Q: A tryptophan sits on a short helical stretch of this target, a cystatin domain-containing protein, in a site it shares with isoleucines and several basic residues.

The target sequence is: MMGLRTLLLVSLFAALEPMLAAGSHRGRSMPGSPVNISREDRGLRRAVLAAAQFFNNQSNDAFLFKPSAVLGAQRQIIKGIRYFVDLEISRTVCRKRDDNNSNLSSCDLQPAGRLQQTIQCHTEVWVISWQNATRTQVFHCRA

The starting minibinder, 64 residues long, is: NDDKDLKEFQKYLNDQKKKVEKNSKDKGSKKYKDAMEDLMELKEEFYAFKAQHEAEKKLEQKQQ

Structure prediction before any mutation:
């Protein structure tokens, strides 16, 4: 009597767990779903530079900002690629009036001191490379 | 439409293949390595887009 009840309980747990685990391993990443990407992804690097340029065009700061860290990133393949990025942007030594916004990578970051500033931001950038199109669709920062 | 987009994308992919070939004389160069990385990423994007397009066409044919 006890052995039969124990066998049934063990069998039910064993049968349910493998089926649930097997189901959970299928269909994890579908085409067109956002997936995590490396911070070193070349398309991502270009996208975050474009987003920083967008920020600088809207900013009233005397200096240009550039990407200084990627905190997390995803991409979604659609018509083109949409990047979802949490990043830090930091003030550089390049002045906005000197028109270096197209070449942010050449701008050194402000050294530690009164002019140093780093801002955490979220951005979403849509790139259609075969149409030479880049659009920063979302860009907002924490105060 | 998606057919036109697919043709434009194919042409762009072919142009990037030519860029890799143009730089193939020095395969150790940064220029060649960057072009190859860009091409490999572009191929992934192209075939995902093409697969979505073909799936959408099959659904449209079923509804007709």
């Amino acid at each position: 009597m006890m052995g039969l009840r124990t066998l049934l309980l063990v069998s039910l747990f064993a049968a349910l767990e493998p089926m649930l685990a097997a189901g959970s391993h299928r269909g994890r990443s579908m085409p067109g779903s956002p997936v995590n990407i490396s911070r070193e992804d070349r398309g991502l690097r270009r996208a975050v530079l474009a987003a920083a340029q967008f920020f600088n065009n809207q900013s009233n700061d005397a200096f240009l900002f550039k990407p200084s860290a990627v905190l997390g990133a995803q991409r979604q393949i659609i018509k083109g690629i949409r990047y979802f990025v949490d990043l830090e942007i930091s003030r550089t030594v390049c002045r906005k009036r000197d028109d270096n916004n197209s070449n942010l990578s050449s701008c050194d970051l402000q050294p530690a001191g009164r002019l140093q500033q780093t801002i955490q931001c979220h951005t979403e950038v849509w790139v259609i490379s075969w149409q030479n199109a880049t659009r920063t669709q979302v860009f907002h920062c924490r105060a | 439409n998606d057919d036109k987009d697919l043709k434009e994308f194919q042409k762009y992919l072919n142009d990037q293949k030519k860029k890799v070939e143009k730089n193939s004389k020095d395969k150790g160069s940064k220029k060649y390595k960057d072009a190859m990385e860009d091409l490999m990423e572009l191929k992934e994007e192209f075939y995902a887009f093409k697969a979505q397009h073909e799936a959408e066409k099959k659904l449209e044919q079923k509804q007709q």

How do the two meet?

A: Every structure and every effect on binding described here is predicted by computation, not measured. On the binder's first helix, Phe9 and Tyr12 lie against that tryptophan, target Trp130, and Asp5 forms a salt bridge with target Lys79. On the second helix, Asp34 pairs with target Arg42, Asp38 with target Arg42 and Arg46, and Glu44 with target Arg75. Binder Glu45, Ala48 and Phe49 cover the target segment from Ile77 to Ile81.

Q: What comes of the first round, D5E + E45V + A55I?

A: It ranks better and becomes the current lead. Binder Glu5 keeps the salt bridge to target Lys79 and adds hydrogen bonds to Trp130 and Gln131, plausibly through its longer reach. Binder Val45 still rests on target Gly80 and Ile81 and now meets Trp130, while binder Ile55 makes no lasting contact. The pose also shifts, and no single mutation can take the credit.

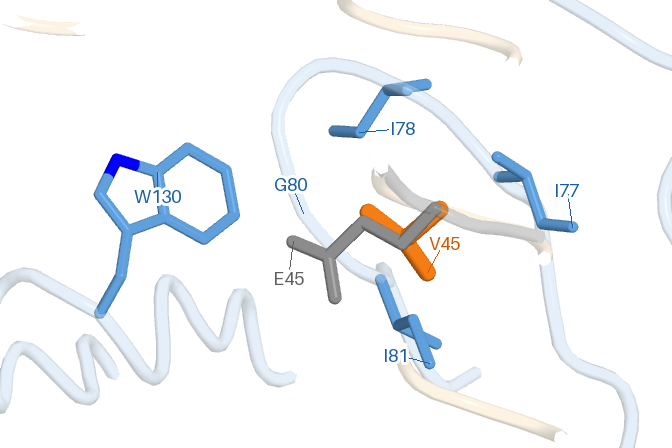
E45V, with the old side chain in gray, the new one in orange, and target residues including Gly80, Ile81 and Trp130 in blue. The close-ups each come from a single predicted structure, whose polar contacts are dashed; the text goes by what most predictions agree on, which may be fewer bonds.

Q: What does L42Y do on the second helix?

A: It is predicted to diminish binding sharply, so it is dropped. Binder Leu42 only grazes target Ser129, whereas tyrosine presses against it and forms a hydrogen bond. However, the binder moves and its Phe49 loses target Trp130, which may cost more than the new bond supplies.

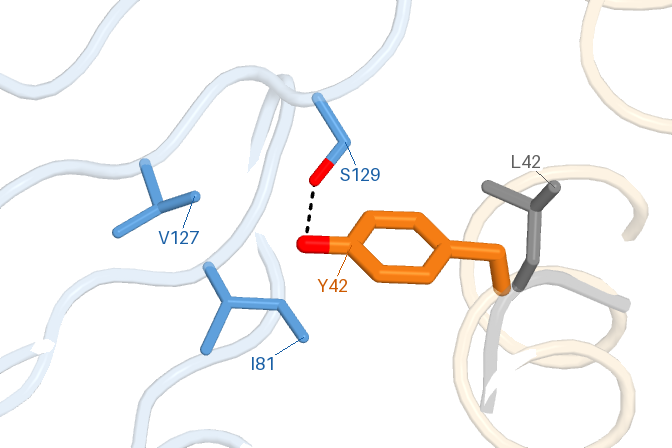
L42Y beside target Ile81, Val127 and Ser129.

Q: And F9A, on the first helix?

A: The modelled interface improves greatly, and Ala9 joins the current lead. Alanine still touches target Trp130, and binder Glu5 now settles against both Lys79 and Trp130 of the target. The phenyl ring may have been crowding the tryptophan, where a methyl group allows a closer fit.

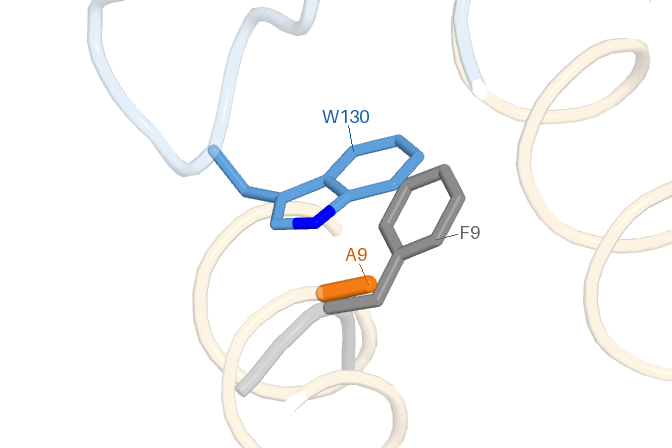
F9A next to target Trp130.

Q: How does A9K + E41D + E60Y fare?

A: It ranks far worse and is set aside. Binder Lys9 loses the contact with target Trp130, the pose changes, and binder Glu5 parts from target Lys79. The binder's new Asp41 pairs with target Arg42 in place of Arg75, while its Tyr60 stays off the interface. Disturbing the first helix is a plausible cause, though the mutations are not separated.

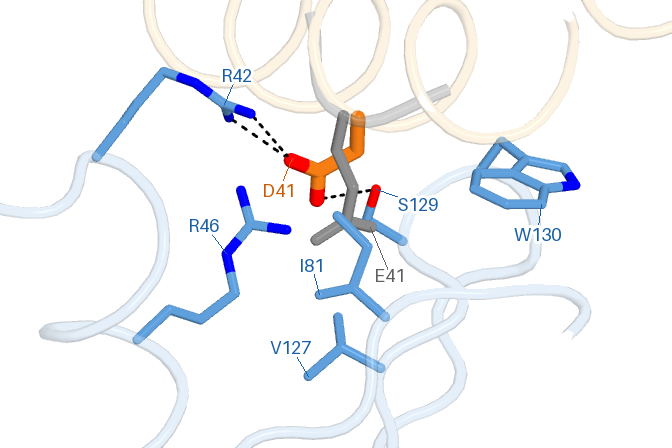
E41D among target Arg42, Ile81, Ser129 and Trp130.

Q: What about D2L + E5D + V45Y?

A: A large predicted loss, and the current lead stands. The variant has no reliable placement, so its contacts cannot be read. It shortens binder Glu5 and puts a large ring where Val45 fits against target Gly80, Ile81 and Trp130. Either could matter, whereas binder Asp2 has no stable contact to lose.

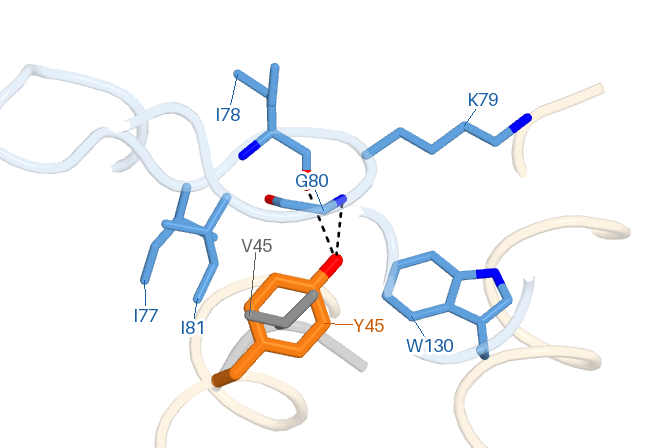
V45Y with target Gly80, Ile81, Trp130 and their neighbours.

Q: What happens with E37D?

A: It ranks worse, so Glu37 stays. That binder glutamate leans on target Arg42 despite the nearby negative charge of target Asp41. Aspartate has the same charge but is one methylene shorter, and in this setting it seems to fall out of reach.

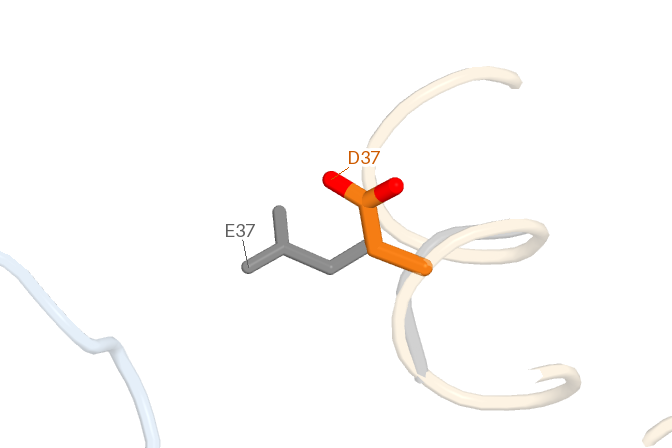
E37D, with no target residue near enough to be drawn.

Q: Where does E41R + V45E leave things?

A: The pair is predicted to boost binding, and both are carried forward. Binder Arg41 gives up the salt bridge to target Arg75 but removes a like-charge pairing with target Asp41. It lies on target Gly43 and Ile81, albeit near the positive Arg46. Binder position 45 returns to glutamate, keeping valine's contacts and adding hydrogen bonds to target Ser129, including its backbone. Either change could supply the gain.

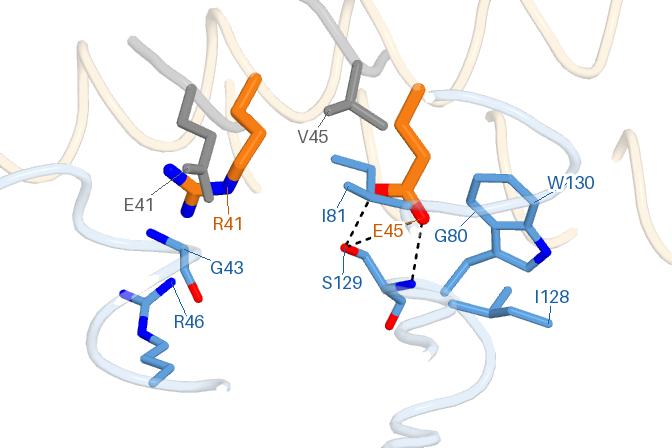
V45E and E41R amid target Gly43, Arg46, Ile81, Ser129 and Trp130.

Q: What is the result of A9L?

A: The modelled interface deteriorates badly, and Ala9 is retained. Leucine still touches target Trp130, but the binder shifts: its Glu5 loses Trp130 and its Asp38 loses target Arg46. Together with the phenylalanine and lysine variants, this suggests that position 9 has little room.

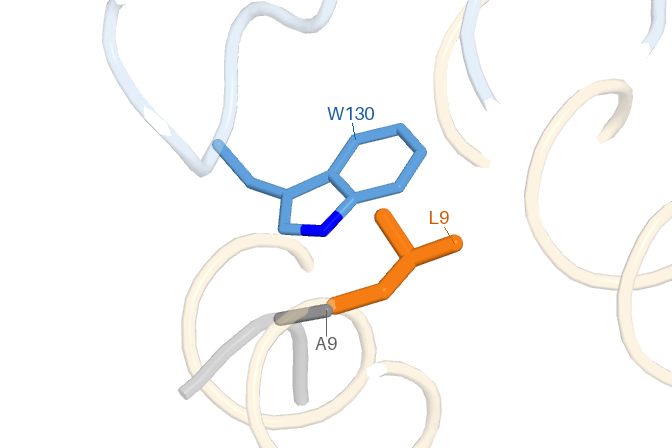
A9L alongside target Trp130.

Q: And Y12F + A48D?

A: The ranking is essentially unchanged, and neither is adopted. Binder Phe12 covers target Ser129 and Trp130 as tyrosine does, so the hydroxyl looks dispensable. Binder Asp48 makes fuller contact with target Ile77 than alanine does, with no evident benefit.

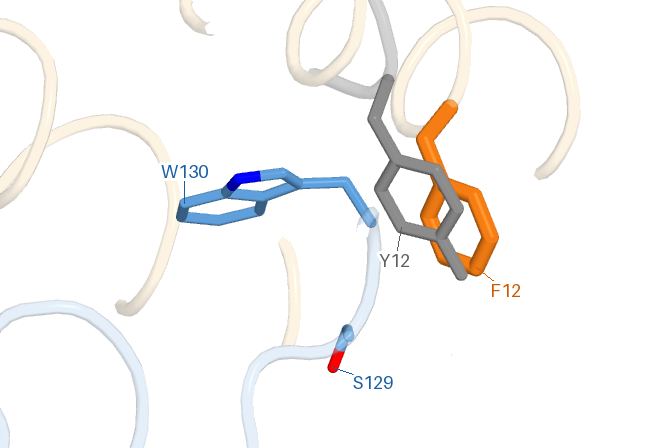
Y12F by target Ser129 and Trp130.

Q: How does the round with E5K + D38E go?

A: It ranks far worse and is discarded. No dependable pose emerges, so any explanation is tentative. Binder Lys5 would bring a positive charge toward target Lys79, and lengthening binder Asp38 could upset its pairing with target Arg42 and Arg46.

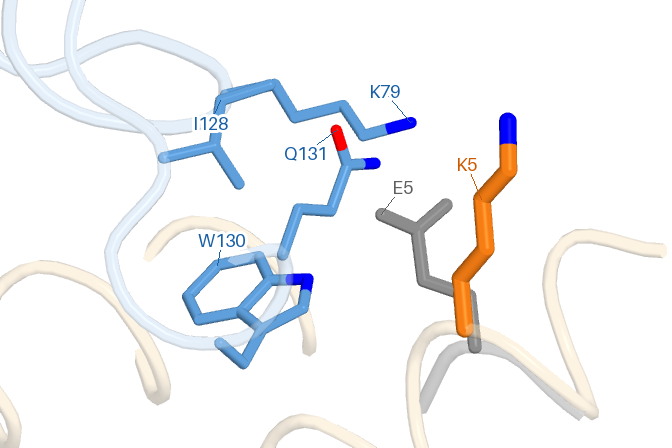
E5K near target Lys79, Trp130 and Gln131.

Q: What follows from E8F + E45N?

A: Predicted binding falls steeply, leaving the current lead in place. Here too the binder cannot be placed with confidence. Its Glu8 only brushes target Trp130, whereas its Glu45 sits among target Gly80, Ile81, Ser129 and Trp130. The shorter, neutral asparagine might miss the hydrogen bonds there, but the phenylalanine may also contribute.

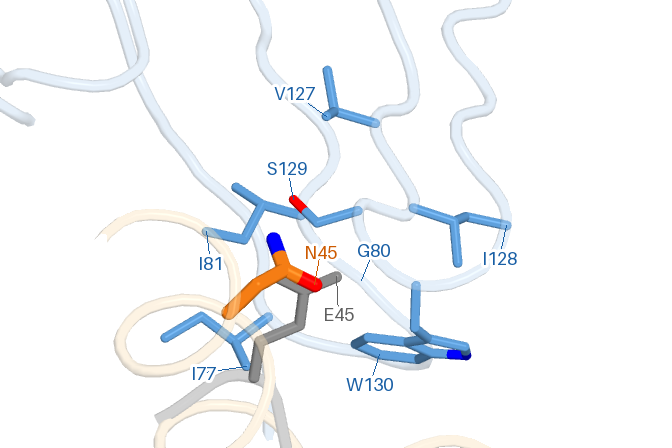
E45N among target Gly80, Ile81, Ser129 and Trp130.

Q: What does E44Y bring?

A: A predicted loss, so Glu44 remains. Tyrosine preserves the contact with target Ile77 but cannot form the salt bridge to target Arg75, which suggests that the charge is useful here.

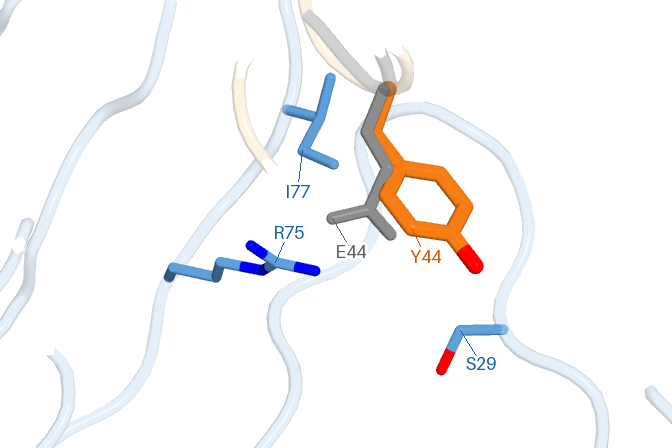
E44Y with target Ser29, Arg75 and Ile77.

Q: How about D38E by itself?

A: It is predicted to diminish binding greatly and is not kept. Binder Asp38 bridges target Arg42 and Arg46, whereas glutamate holds only Arg46. Binder Glu37 also loses its hydrogen bond to the backbone of target Arg42. Since the charge is the same, side-chain length appears to decide the fit.

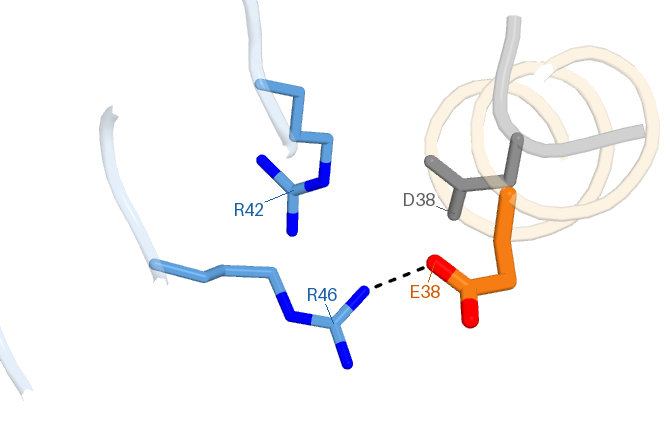
D38E beside target Arg42 and Arg46.

Q: And E8W + D34A + D38E?

A: This ranks far below the current lead, which carries on. Binder Ala34 forfeits the salt bridge to target Arg42, and binder Glu38 again pairs only with target Arg46, so Arg42 loses these acidic partners. Binder Trp8, like the glutamate it replaces, scarcely reaches target Trp130. Because D38E alone gives a large loss, the cost of the others is unclear.

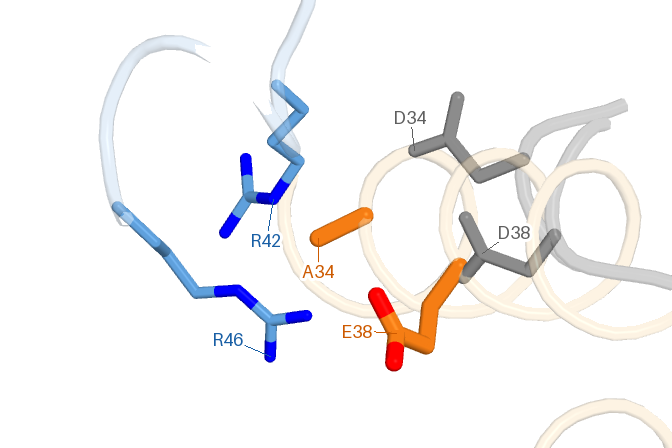
D38E and D34A near target Arg42 and Arg46.

Q: What is predicted for E5R?

A: A large loss, so Glu5 stays. Arginine gives up the salt bridge to target Lys79 and the hydrogen bonds to Trp130 and Gln131, perhaps because the lysine repels it. In the altered pose, binder Gln52 and Glu56 take up target Lys79, but binder Asp38 loses target Arg46.

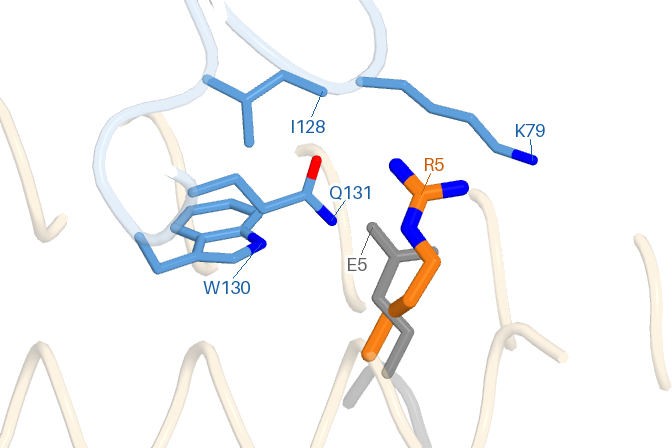
E5R with target Lys79, Ile128, Trp130 and Gln131.

Q: How does E5M + A9L + F46N compare?

A: The modelled interface deteriorates greatly, and none is retained. Binder Met5 trades glutamate's polar bonds for nonpolar contact with target Ile128 and Trp130. Binder Leu9 still meets that tryptophan, while binder Asn46 loses phenylalanine's faint touch on it. The pose moves and binder Asp38 separates from target Arg46, as with A9L alone, so leucine may explain much of the result.

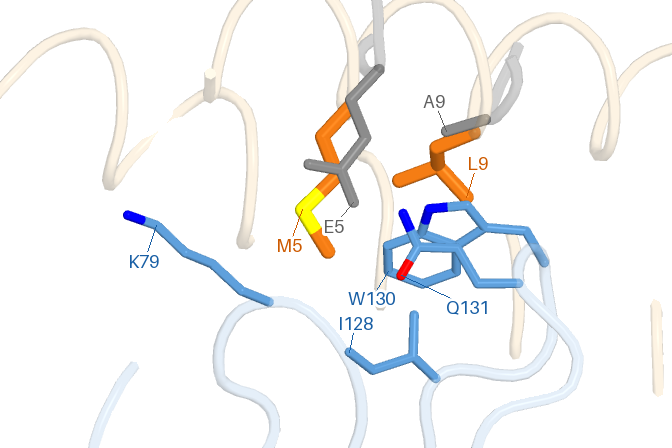
E5M and A9L by target Lys79, Ile128, Trp130 and Gln131.

Q: What about E5F + E8R + A51F?

A: It ranks far worse and is left behind. There is no trustworthy pose to inspect. Phenylalanine cannot reproduce the salt bridge or hydrogen bonds of binder Glu5, making it a reasonable suspect. In the current lead, Glu8 and Ala51 merely skim target Trp130 and Arg28, respectively.

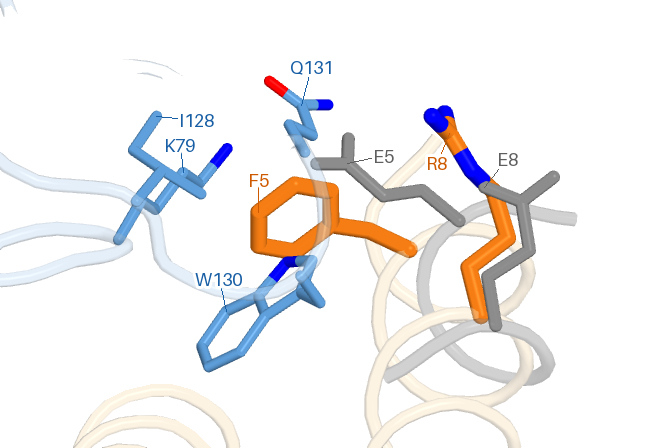
E5F and E8R near target Lys79, Trp130 and Gln131.

Q: What do E37D + L42Y do together?

A: Predicted binding holds about level, and the current lead is unchanged. Binder Asp37 touches target Arg42 but loses the backbone hydrogen bond, binder Tyr42 rests on target Ser129 and Trp130, and binder Arg41 gains a salt bridge to target Asp41. Each mutation alone ranks worse on an earlier lead, L42Y by far, so their effects seem to depend on the surrounding residues.

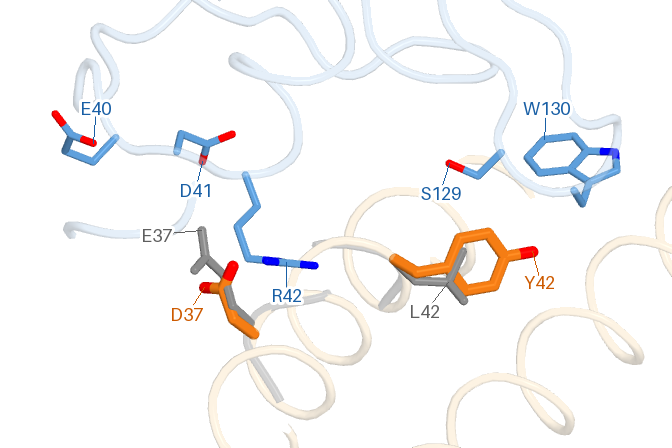
E37D and L42Y with target Asp41, Arg42, Ser129 and Trp130.

Q: Which design ranks best overall?

A: The one from the E41R + V45E round, which ranks far better than the start and has a confidently predicted interface. It carries D5E + F9A + E41R + A55I, with position 45 back at its original glutamate.

Its sequence is: NDDKELKEAQKYLNDQKKKVEKNSKDKGSKKYKDAMEDLMRLKEEFYAFKAQHEIEKKLEQKQQ

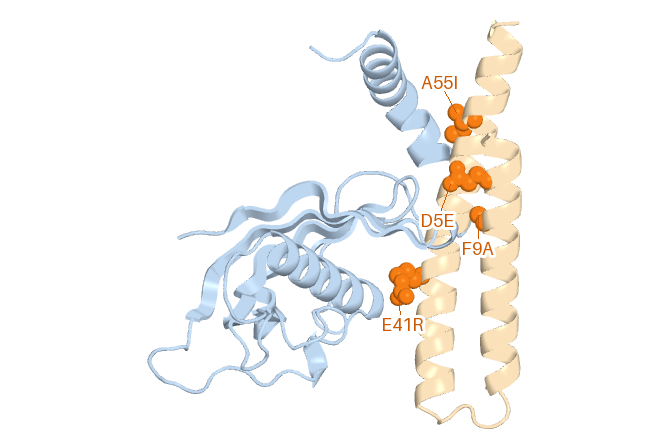
The whole final complex, with the target in pale blue, the binder in pale orange, and side chains that differ from the start as orange spheres.

Q: What does this target want from a binder?

A: The predictions favor a close fit around target Trp130, with acids placed to meet the site's basic residues. On the binder's first helix, that means a small alanine at 9, an aromatic ring at 12, and glutamate at 5 to link target Lys79, Trp130 and Gln131.

On the second helix, they favor aspartate at 38 between target Arg42 and Arg46, supported by binder Asp34 and Glu37, and glutamate at 44 for target Arg75. Binder Glu45 bonds to target Ser129 and is favored together with binder Arg41, while binder Phe49 covers target Lys79 and Trp130. Binder Ile55 comes along with no evident role at the interface.

The changes to avoid in the binder are bulk at 9, a positive charge at 5, a longer acid at 38 and loss of the acid at 44. Tyrosine and asparagine at 45 are also suspect, though each appears only alongside other mutations.